A histidine on a strand of the target, the large ribosomal subunit protein uL24 from Bacillota, lies among nonpolar side chains and lysine-bearing loops. A nanobody is modelled against this site. All structures and changes in binding described here are computer predictions, not observations.

Target sequence: MAVLHYKKGDEVVVLSGKDKGRHGKIQKVLPKDNAVVIEGINLAKKHAKPTKANPQGGVIDKSLPMDISKVMVICSGCNKPTRIRRDRAVDGALVRICRHCGRTLD

Starting nanobody: QVQLQESGGGLVQPGGSLRLSCAASGSISSYISHGWYRQPPGKQREWVATIFGADFTIYADSVKGRFAISRDNAKNTVYLQMNDLKPEDTAVYYCNAERGSVQSWGQGTQVTVSS

The predicted pose of the binder on its target:
Amino acid sequence: MAVLHYKKGDEVVVLSGKDKGRHGKIQKVLPKDNAVVIEGINLAKKHAKPTKANPQGGVIDKSLPMDISKVMVICSGCNKPTRIRRDRAVDGALVRICRHCGRTLD
Amino acid sequence: QVQLQESGGGLVQPGGSLRLSCAASGSISSYISHGWYRQPPGKQREWVATIFGADFTIYADSVKGRFAISRDNAKNTVYLQMNDLKPEDTAVYYCNAERGSVQSWGQGTQVTVSS
């Protein structure tokens, strides 16, 4: 349910784990897994075996899903990580509000 | 393009303090975050601290309670106050600034904690 507060393109900071303190844009929201995929975050390295044709091999980086409990959205208005408050706009639509500056997170 | 310059490094005894400065060539208020990283001898660079906006700070567990990051927008400078320094804090310290996927890095300043 809280994962539905996050949208593709949101800038988020990582609050725990190996990527703590880093931030990036959400590439994908995974509601069934209560997770998000963040560009350049939670990278898993996969080593392609060296061959004579490619003696260097290769390192393949893939951003893995990260539980939303480990992230916090960054308000574009005040540049602070914030918990999201939801409220109704004048037209009745639910919007996401920064708890620090009161600006919408859109 | 902002350019970053660290200063304030040096030799200090265990238990001592240092204040690192990171001066920027342009306005730091246009960046999402500013941070400090360090590279200990023979180890990979590791994250130390980040500041978002004026006063939202987050620290690596190894320095929490001993280090304080801050910023002064009028001086276009980010600081790292390092207290109760230990030999394991010995490293080259780098500051950075981030806006989305765009990063700027300083050249680094050496901090050595030794008796």

Numbering is sequential along each chain, with no antibody scheme. Every mutation is in the nanobody, and each design is compared with the parent sequence, the best one so far.

## Positions 33 and 53

Ser33 in CDR1 hydrogen-bonds to target His23, and Gly53 in CDR2 pairs backbone to backbone with target Asn79. What does Ser33Thr + Gly53Asp do?

Predicted affinity is lower, and no reliable pose emerges. A side chain at 53 may disturb the close backbone approach, though threonine could also be responsible.

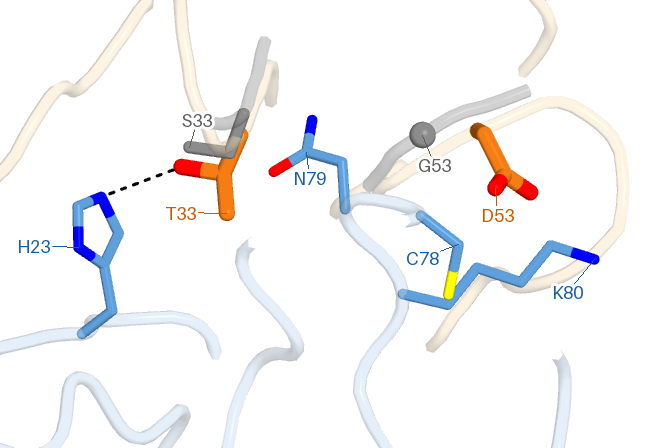
Ser33Thr + Gly53Asp by target His23, Asn79 and Lys80, with old side chains gray, new ones orange and target residues blue. Here and below, any dashes link polar atoms that lie close in one sampled model; the text counts only contacts that most of the models share.

## Position 100

Gly100 in CDR3 only grazes target Glu11 and His23. How does Gly100Leu fare?

Predicted affinity is about the same. Leucine finds no lasting contact, so its extra bulk seems to go unused. The parent sequence stays.

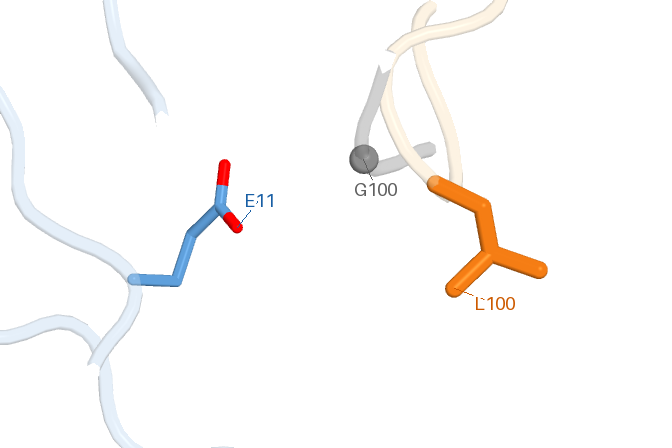
Gly100Leu near target Glu11.

## Positions 31 and 53

Tyr31 in CDR1 brushes target Asn79, the backbone partner of Gly53. What follows from Tyr31Phe + Gly53Lys?

The pair is predicted to diminish binding, and the nanobody's placement becomes uncertain. With both charges now tried at 53, losing glycine is a plausible common cause, although neither change was made alone.

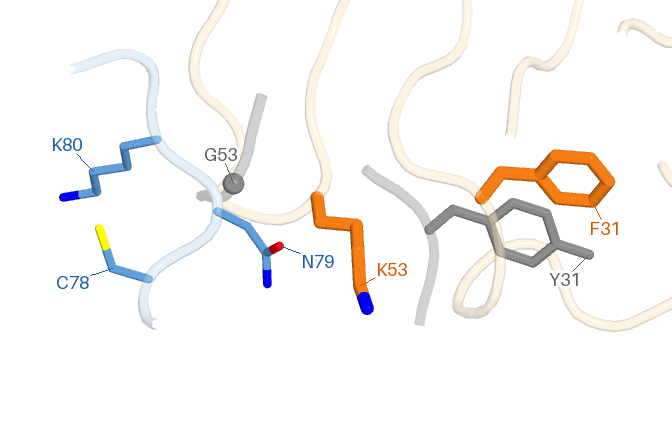
Tyr31Phe + Gly53Lys beside target Cys78, Asn79 and Lys80.

## Positions 33 and 52

Ser33 bonds to target His23, while Phe52 in CDR2 rests against target Val13, His23, Ile74 and Pro81. What about Ser33Trp + Phe52Glu?

This is expected to hurt, and no dependable complex forms in the model. Tryptophan may crowd the histidine, and glutamate puts a charge on a largely nonpolar patch. Either could suffice.

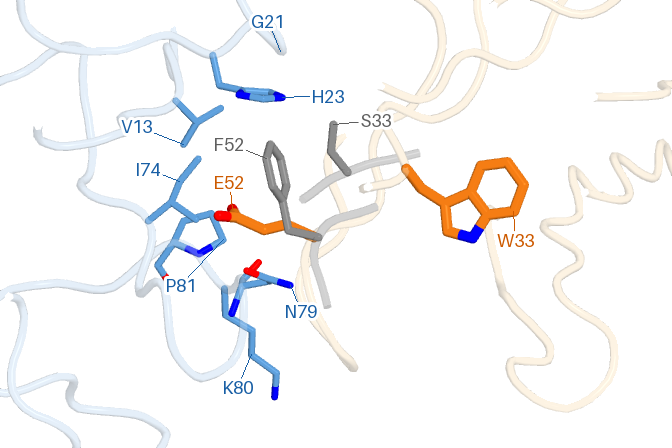
Ser33Trp + Phe52Glu laid onto the parent's pose, with target Val13, His23, Ile74 and Pro81.

## Position 32

Ile32 in CDR1 lies against target Glu11, His23 and Ile74. What is the effect of Ile32Ser?

Predicted affinity is lower, with no settled pose. Small, polar serine probably cannot cover the surface that isoleucine buries.

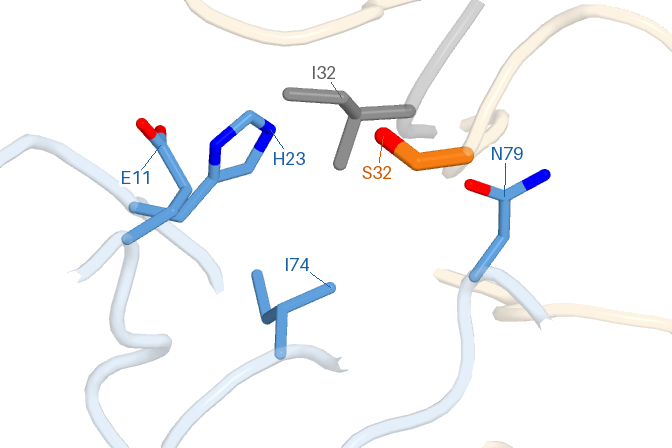
Ile32Ser facing target Glu11, His23 and Ile74.

## Position 58

Ile58 in CDR2 leans on target Leu15 and Lys20. How does Ile58Gln compare?

Glutamine is predicted to diminish binding and leaves the docking in doubt. Its amide is likely a poor partner for leucine and the hydrocarbon stem of lysine.

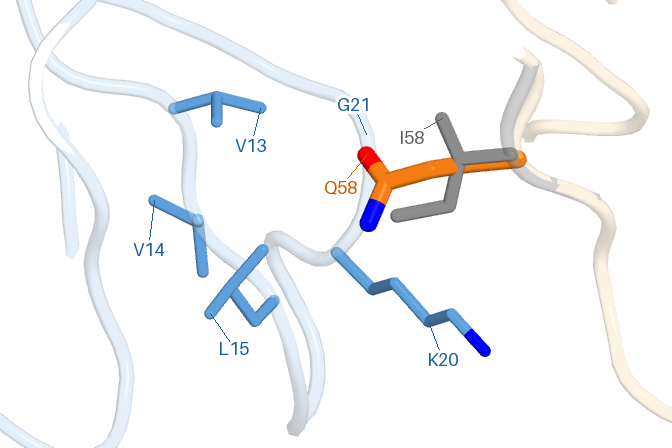
Ile58Gln near target Leu15 and Lys20.

## Positions 53 and 54

Gly53 holds the backbone bond to target Asn79, and Ala54 skims target Lys80. What comes of Gly53Ile + Ala54Ile?

The change is expected to hurt, and the model cannot place the nanobody with confidence. Adjacent branched residues may distort this turn, which again fits a preference for glycine without proving it.

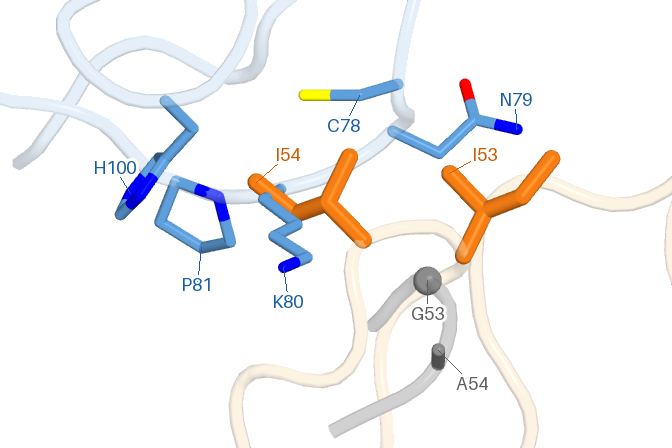
Gly53Ile + Ala54Ile laid onto the parent's pose, by target Asn79, Lys80 and Pro81.

## Position 99

Arg99 in CDR3 has no lasting contact with the target. What does Arg99Ser do?

Predicted affinity is higher, and this design becomes the parent sequence. Serine makes no lasting contact either, so contacts do not explain the gain. Removing a positive charge may suit a lysine-rich target, or the loop may settle differently.

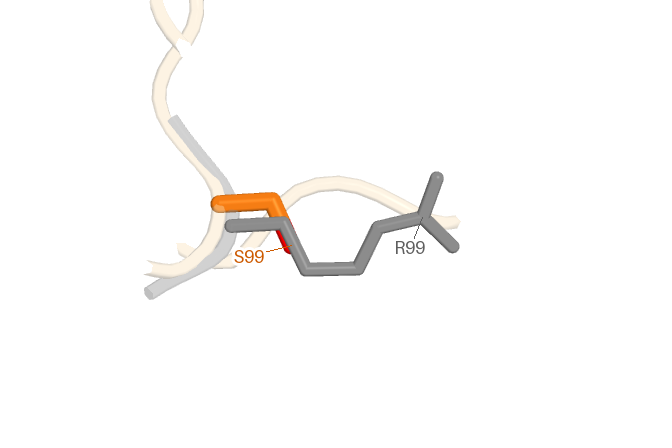
Arg99Ser, with no target residue close enough to draw.

## Positions 33 and 55

Ser33 bonds to target His23, and Asp55 in CDR2 forms a salt bridge with target Lys80. How does Ser33Pro + Asp55Ile fare?

Predicted affinity is far lower, and no credible pose remains. Proline lacks the hydroxyl and isoleucine lacks the charge, so either loss could be the cause.

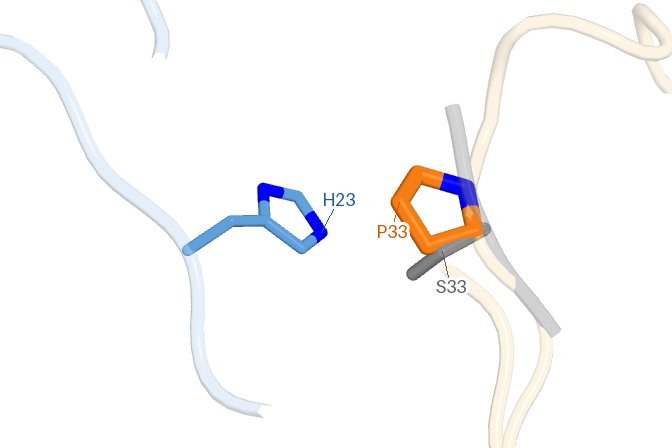
Ser33Pro laid onto the parent's pose, beside target His23.

## Positions 32 and 58

Ile32 covers target Glu11, His23 and Ile74, while in this parent Ile58 only brushes target Val13, Val14 and Gly21. What results from Ile32Phe + Ile58Val?

The pair is expected to hurt badly, with no trustworthy pose. Both residues stay nonpolar, so shape probably matters: the ring may be too bulky, or valine too short.

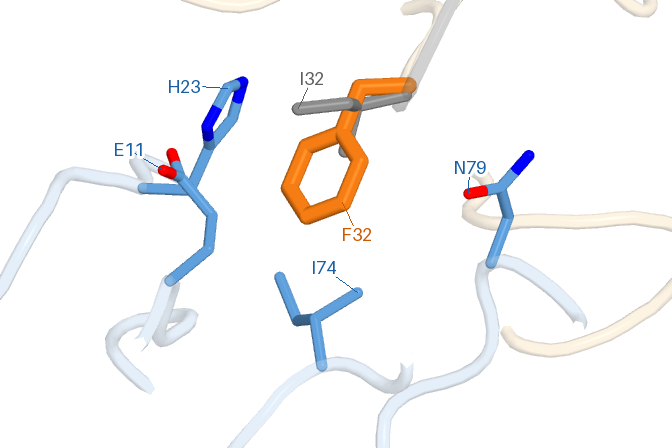
Ile32Phe by target Glu11, His23 and Ile74.

## Position 55

Asp55 pairs with target Lys80. What happens with Asp55Leu?

It is predicted to diminish binding sharply, and the pose becomes unreliable. Leucine is similar in size but uncharged, so this single mutation points to the salt bridge as important.

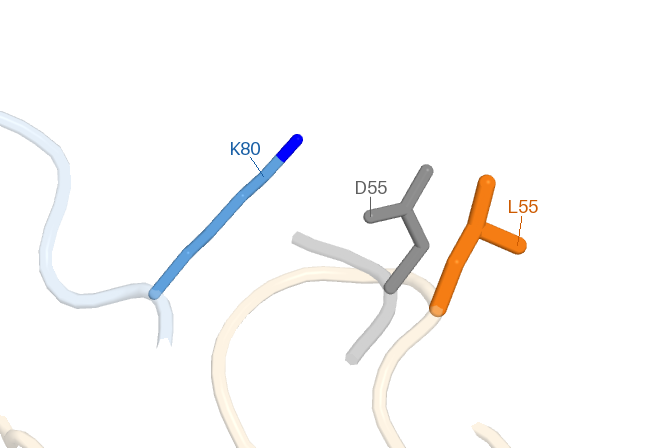
Asp55Leu opposite target Lys80.

## Positions 50 and 100

Thr50 in CDR2 just reaches target Gly21, and Gly100 now has no consistent contact. What does Thr50Asn + Gly100Ser bring?

The pair is predicted to boost binding and is carried forward. Asn50 hydrogen-bonds to the backbone of target Gly21, while Ser100 lightly touches target Glu11 and Lys25. The amide's longer reach is a plausible reason, but neither mutation is tested alone.

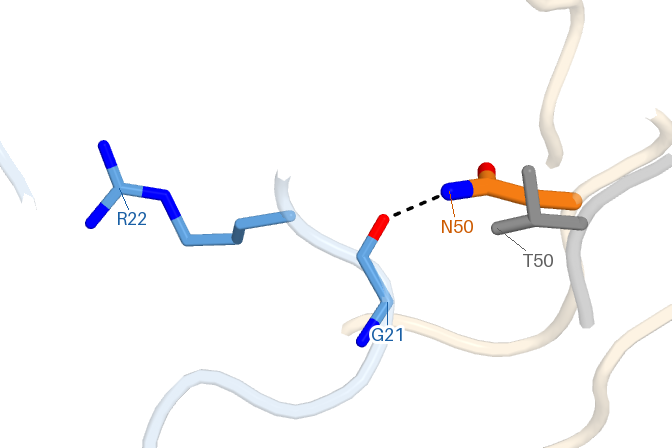
Thr50Asn beside target Gly21 and Arg22.

## Position 52

Phe52 sits on target Val13, His23, Ile74 and Pro81. How does Phe52Gln compare?

Predicted affinity is much lower, with no convincing pose. Glutamine is neutral, so the trouble probably goes beyond charge: this patch appears to need a broad nonpolar face.

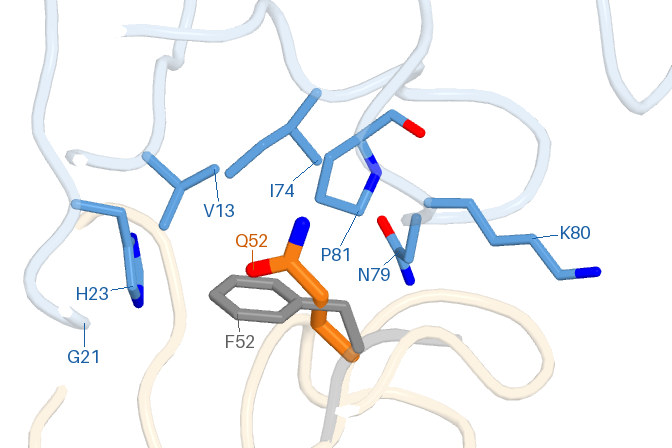
Phe52Gln laid onto the parent's pose, among target Val13, His23, Ile74 and Pro81.

## Positions 31 and 52

In this parent, Tyr31 has a backbone hydrogen bond to target Asn79, and Phe52 covers its usual patch. What about Tyr31Glu + Phe52Arg?

This is expected to hurt greatly, and the docking is unresolved. Arginine, like the other polar replacements at 52, likely suits the patch poorly, though Glu31 may contribute.

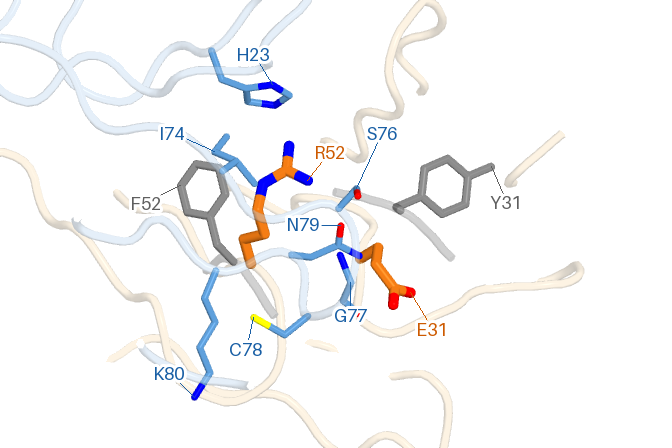
Tyr31Glu + Phe52Arg laid onto the parent's pose, near target His23, Ile74 and Asn79.

## Position 56

Phe56 in CDR2 rests on target Pro81. What is the effect of Phe56Leu?

Predicted affinity is far lower, and no firm placement is found. Aromatic rings stack well against proline, and leucine presumably cannot supply that flat surface.

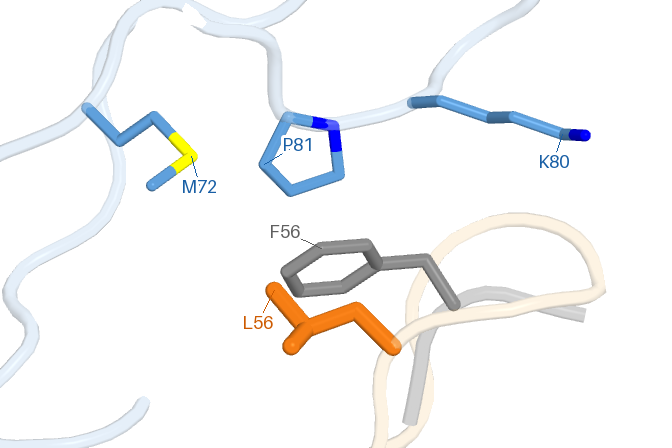
Phe56Leu near target Met72, Lys80 and Pro81.

## Positions 55 and 58

Asp55 bridges to target Lys80, and Ile58 lies against target Leu15 and Lys20. How does Asp55Phe + Ile58Tyr fare?

The pair is predicted to diminish binding severely, leaving the pose uncertain. Losing the salt bridge could account for this, as with Asp55Leu, so tyrosine's own effect is unknown.

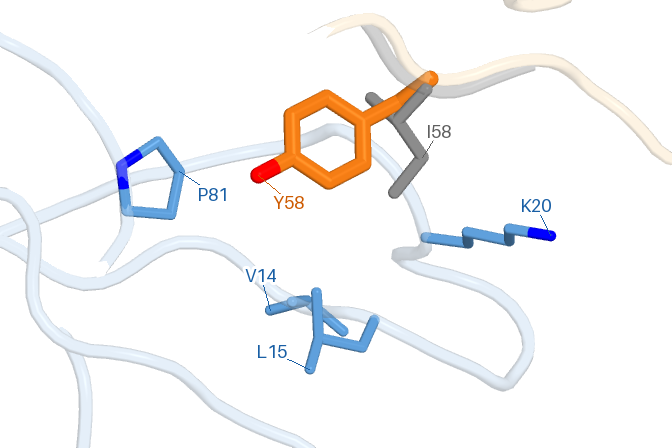
Ile58Tyr laid onto the parent's pose, by target Leu15 and Lys20.

## Position 98

Glu98 in CDR3 hydrogen-bonds to target His23. What does Glu98Gln do?

Predicted affinity is essentially unchanged, and the parent sequence stays. Gln98 lies against the histidine and bonds to its backbone, suggesting that a neutral polar group serves as well as a charged one.

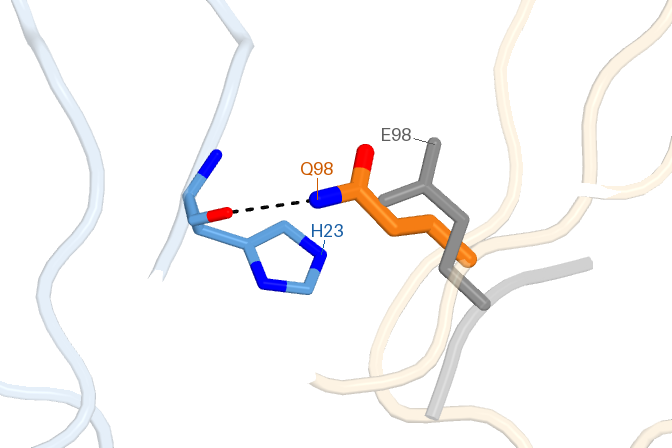
Glu98Gln beside target His23.

## Positions 58 and 98

Ile58 contacts target Leu15 and Lys20, and Glu98 bonds to target His23. What follows from Ile58Leu + Glu98Ser?

The combination is expected to help and becomes the parent sequence. Leu58 rests on Leu15 alone, and Ser98 keeps a hydrogen bond to His23. Leucine may fit more comfortably, or compact serine may bond at less cost in flexibility; the credit cannot be divided.

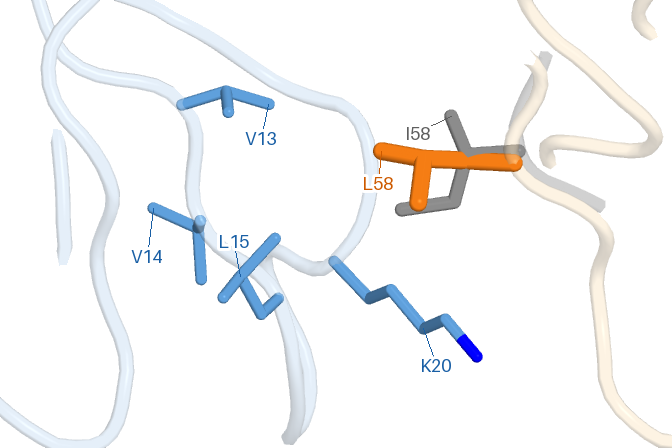
Ile58Leu by target Val13, Leu15 and Lys20.

## Position 31

Tyr31 is again only in glancing contact with target Asn79. How does Tyr31Asp compare?

Predicted affinity is much lower. Asp31 makes a backbone hydrogen bond to Asn79, but the nanobody's Ser98 loses its bond to target His23. Tyrosine may help hold the loops in place, which its slight target contact would not reveal.

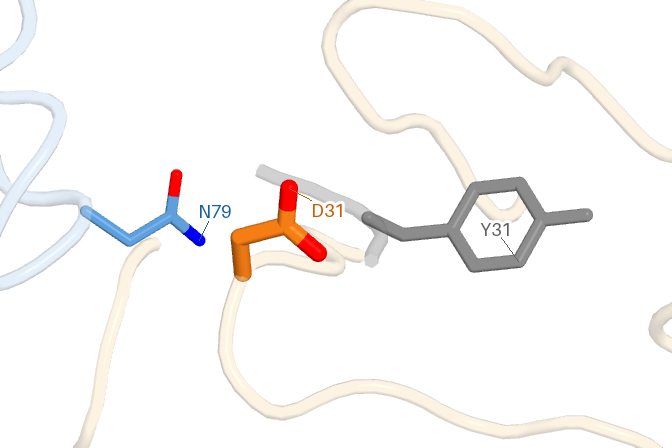
Tyr31Asp near target Asn79, with the parent laid onto the new pose.

## What the target wants

The best design carries Thr50Asn + Ile58Leu + Glu98Ser + Arg99Ser + Gly100Ser. Its predicted affinity is far higher than the starting nanobody's, and its interface is modelled with moderate confidence.

Final nanobody: QVQLQESGGGLVQPGGSLRLSCAASGSISSYISHGWYRQPPGKQREWVANIFGADFTLYADSVKGRFAISRDNAKNTVYLQMNDLKPEDTAVYYCNASSSSVQSWGQGTQVTVSS

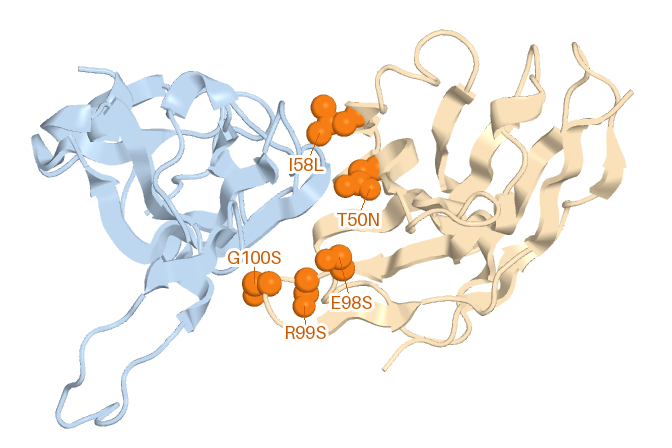
The final complex, with the target pale blue, the nanobody pale orange and the changed side chains as orange spheres.

The predictions favor nonpolar cover around target His23 and Ile74, supplied by Ile32 and the ring of Phe52. They also favor aromatic Phe56 on target Pro81, acidic Asp55 opposite target Lys80, and Tyr31 in CDR1.

With less certainty, since these positions changed in pairs, they favor Gly53 against target Asn79, Asn50 reaching target Gly21, Leu58 on target Leu15, and serines at 33 and 98 bonding to target His23. Serine is preferred to arginine at 99, and Ser100 ends up against target Lys25. The nanobody's Trp47, Tyr59 and Asp61 engage target Lys20 but were never varied.

The changes to avoid, by these predictions, are polar residues at 32 or 52, glutamine at 58, nonpolar residues at 55, loss of the ring at 31 or 56, and probably any side chain at 53.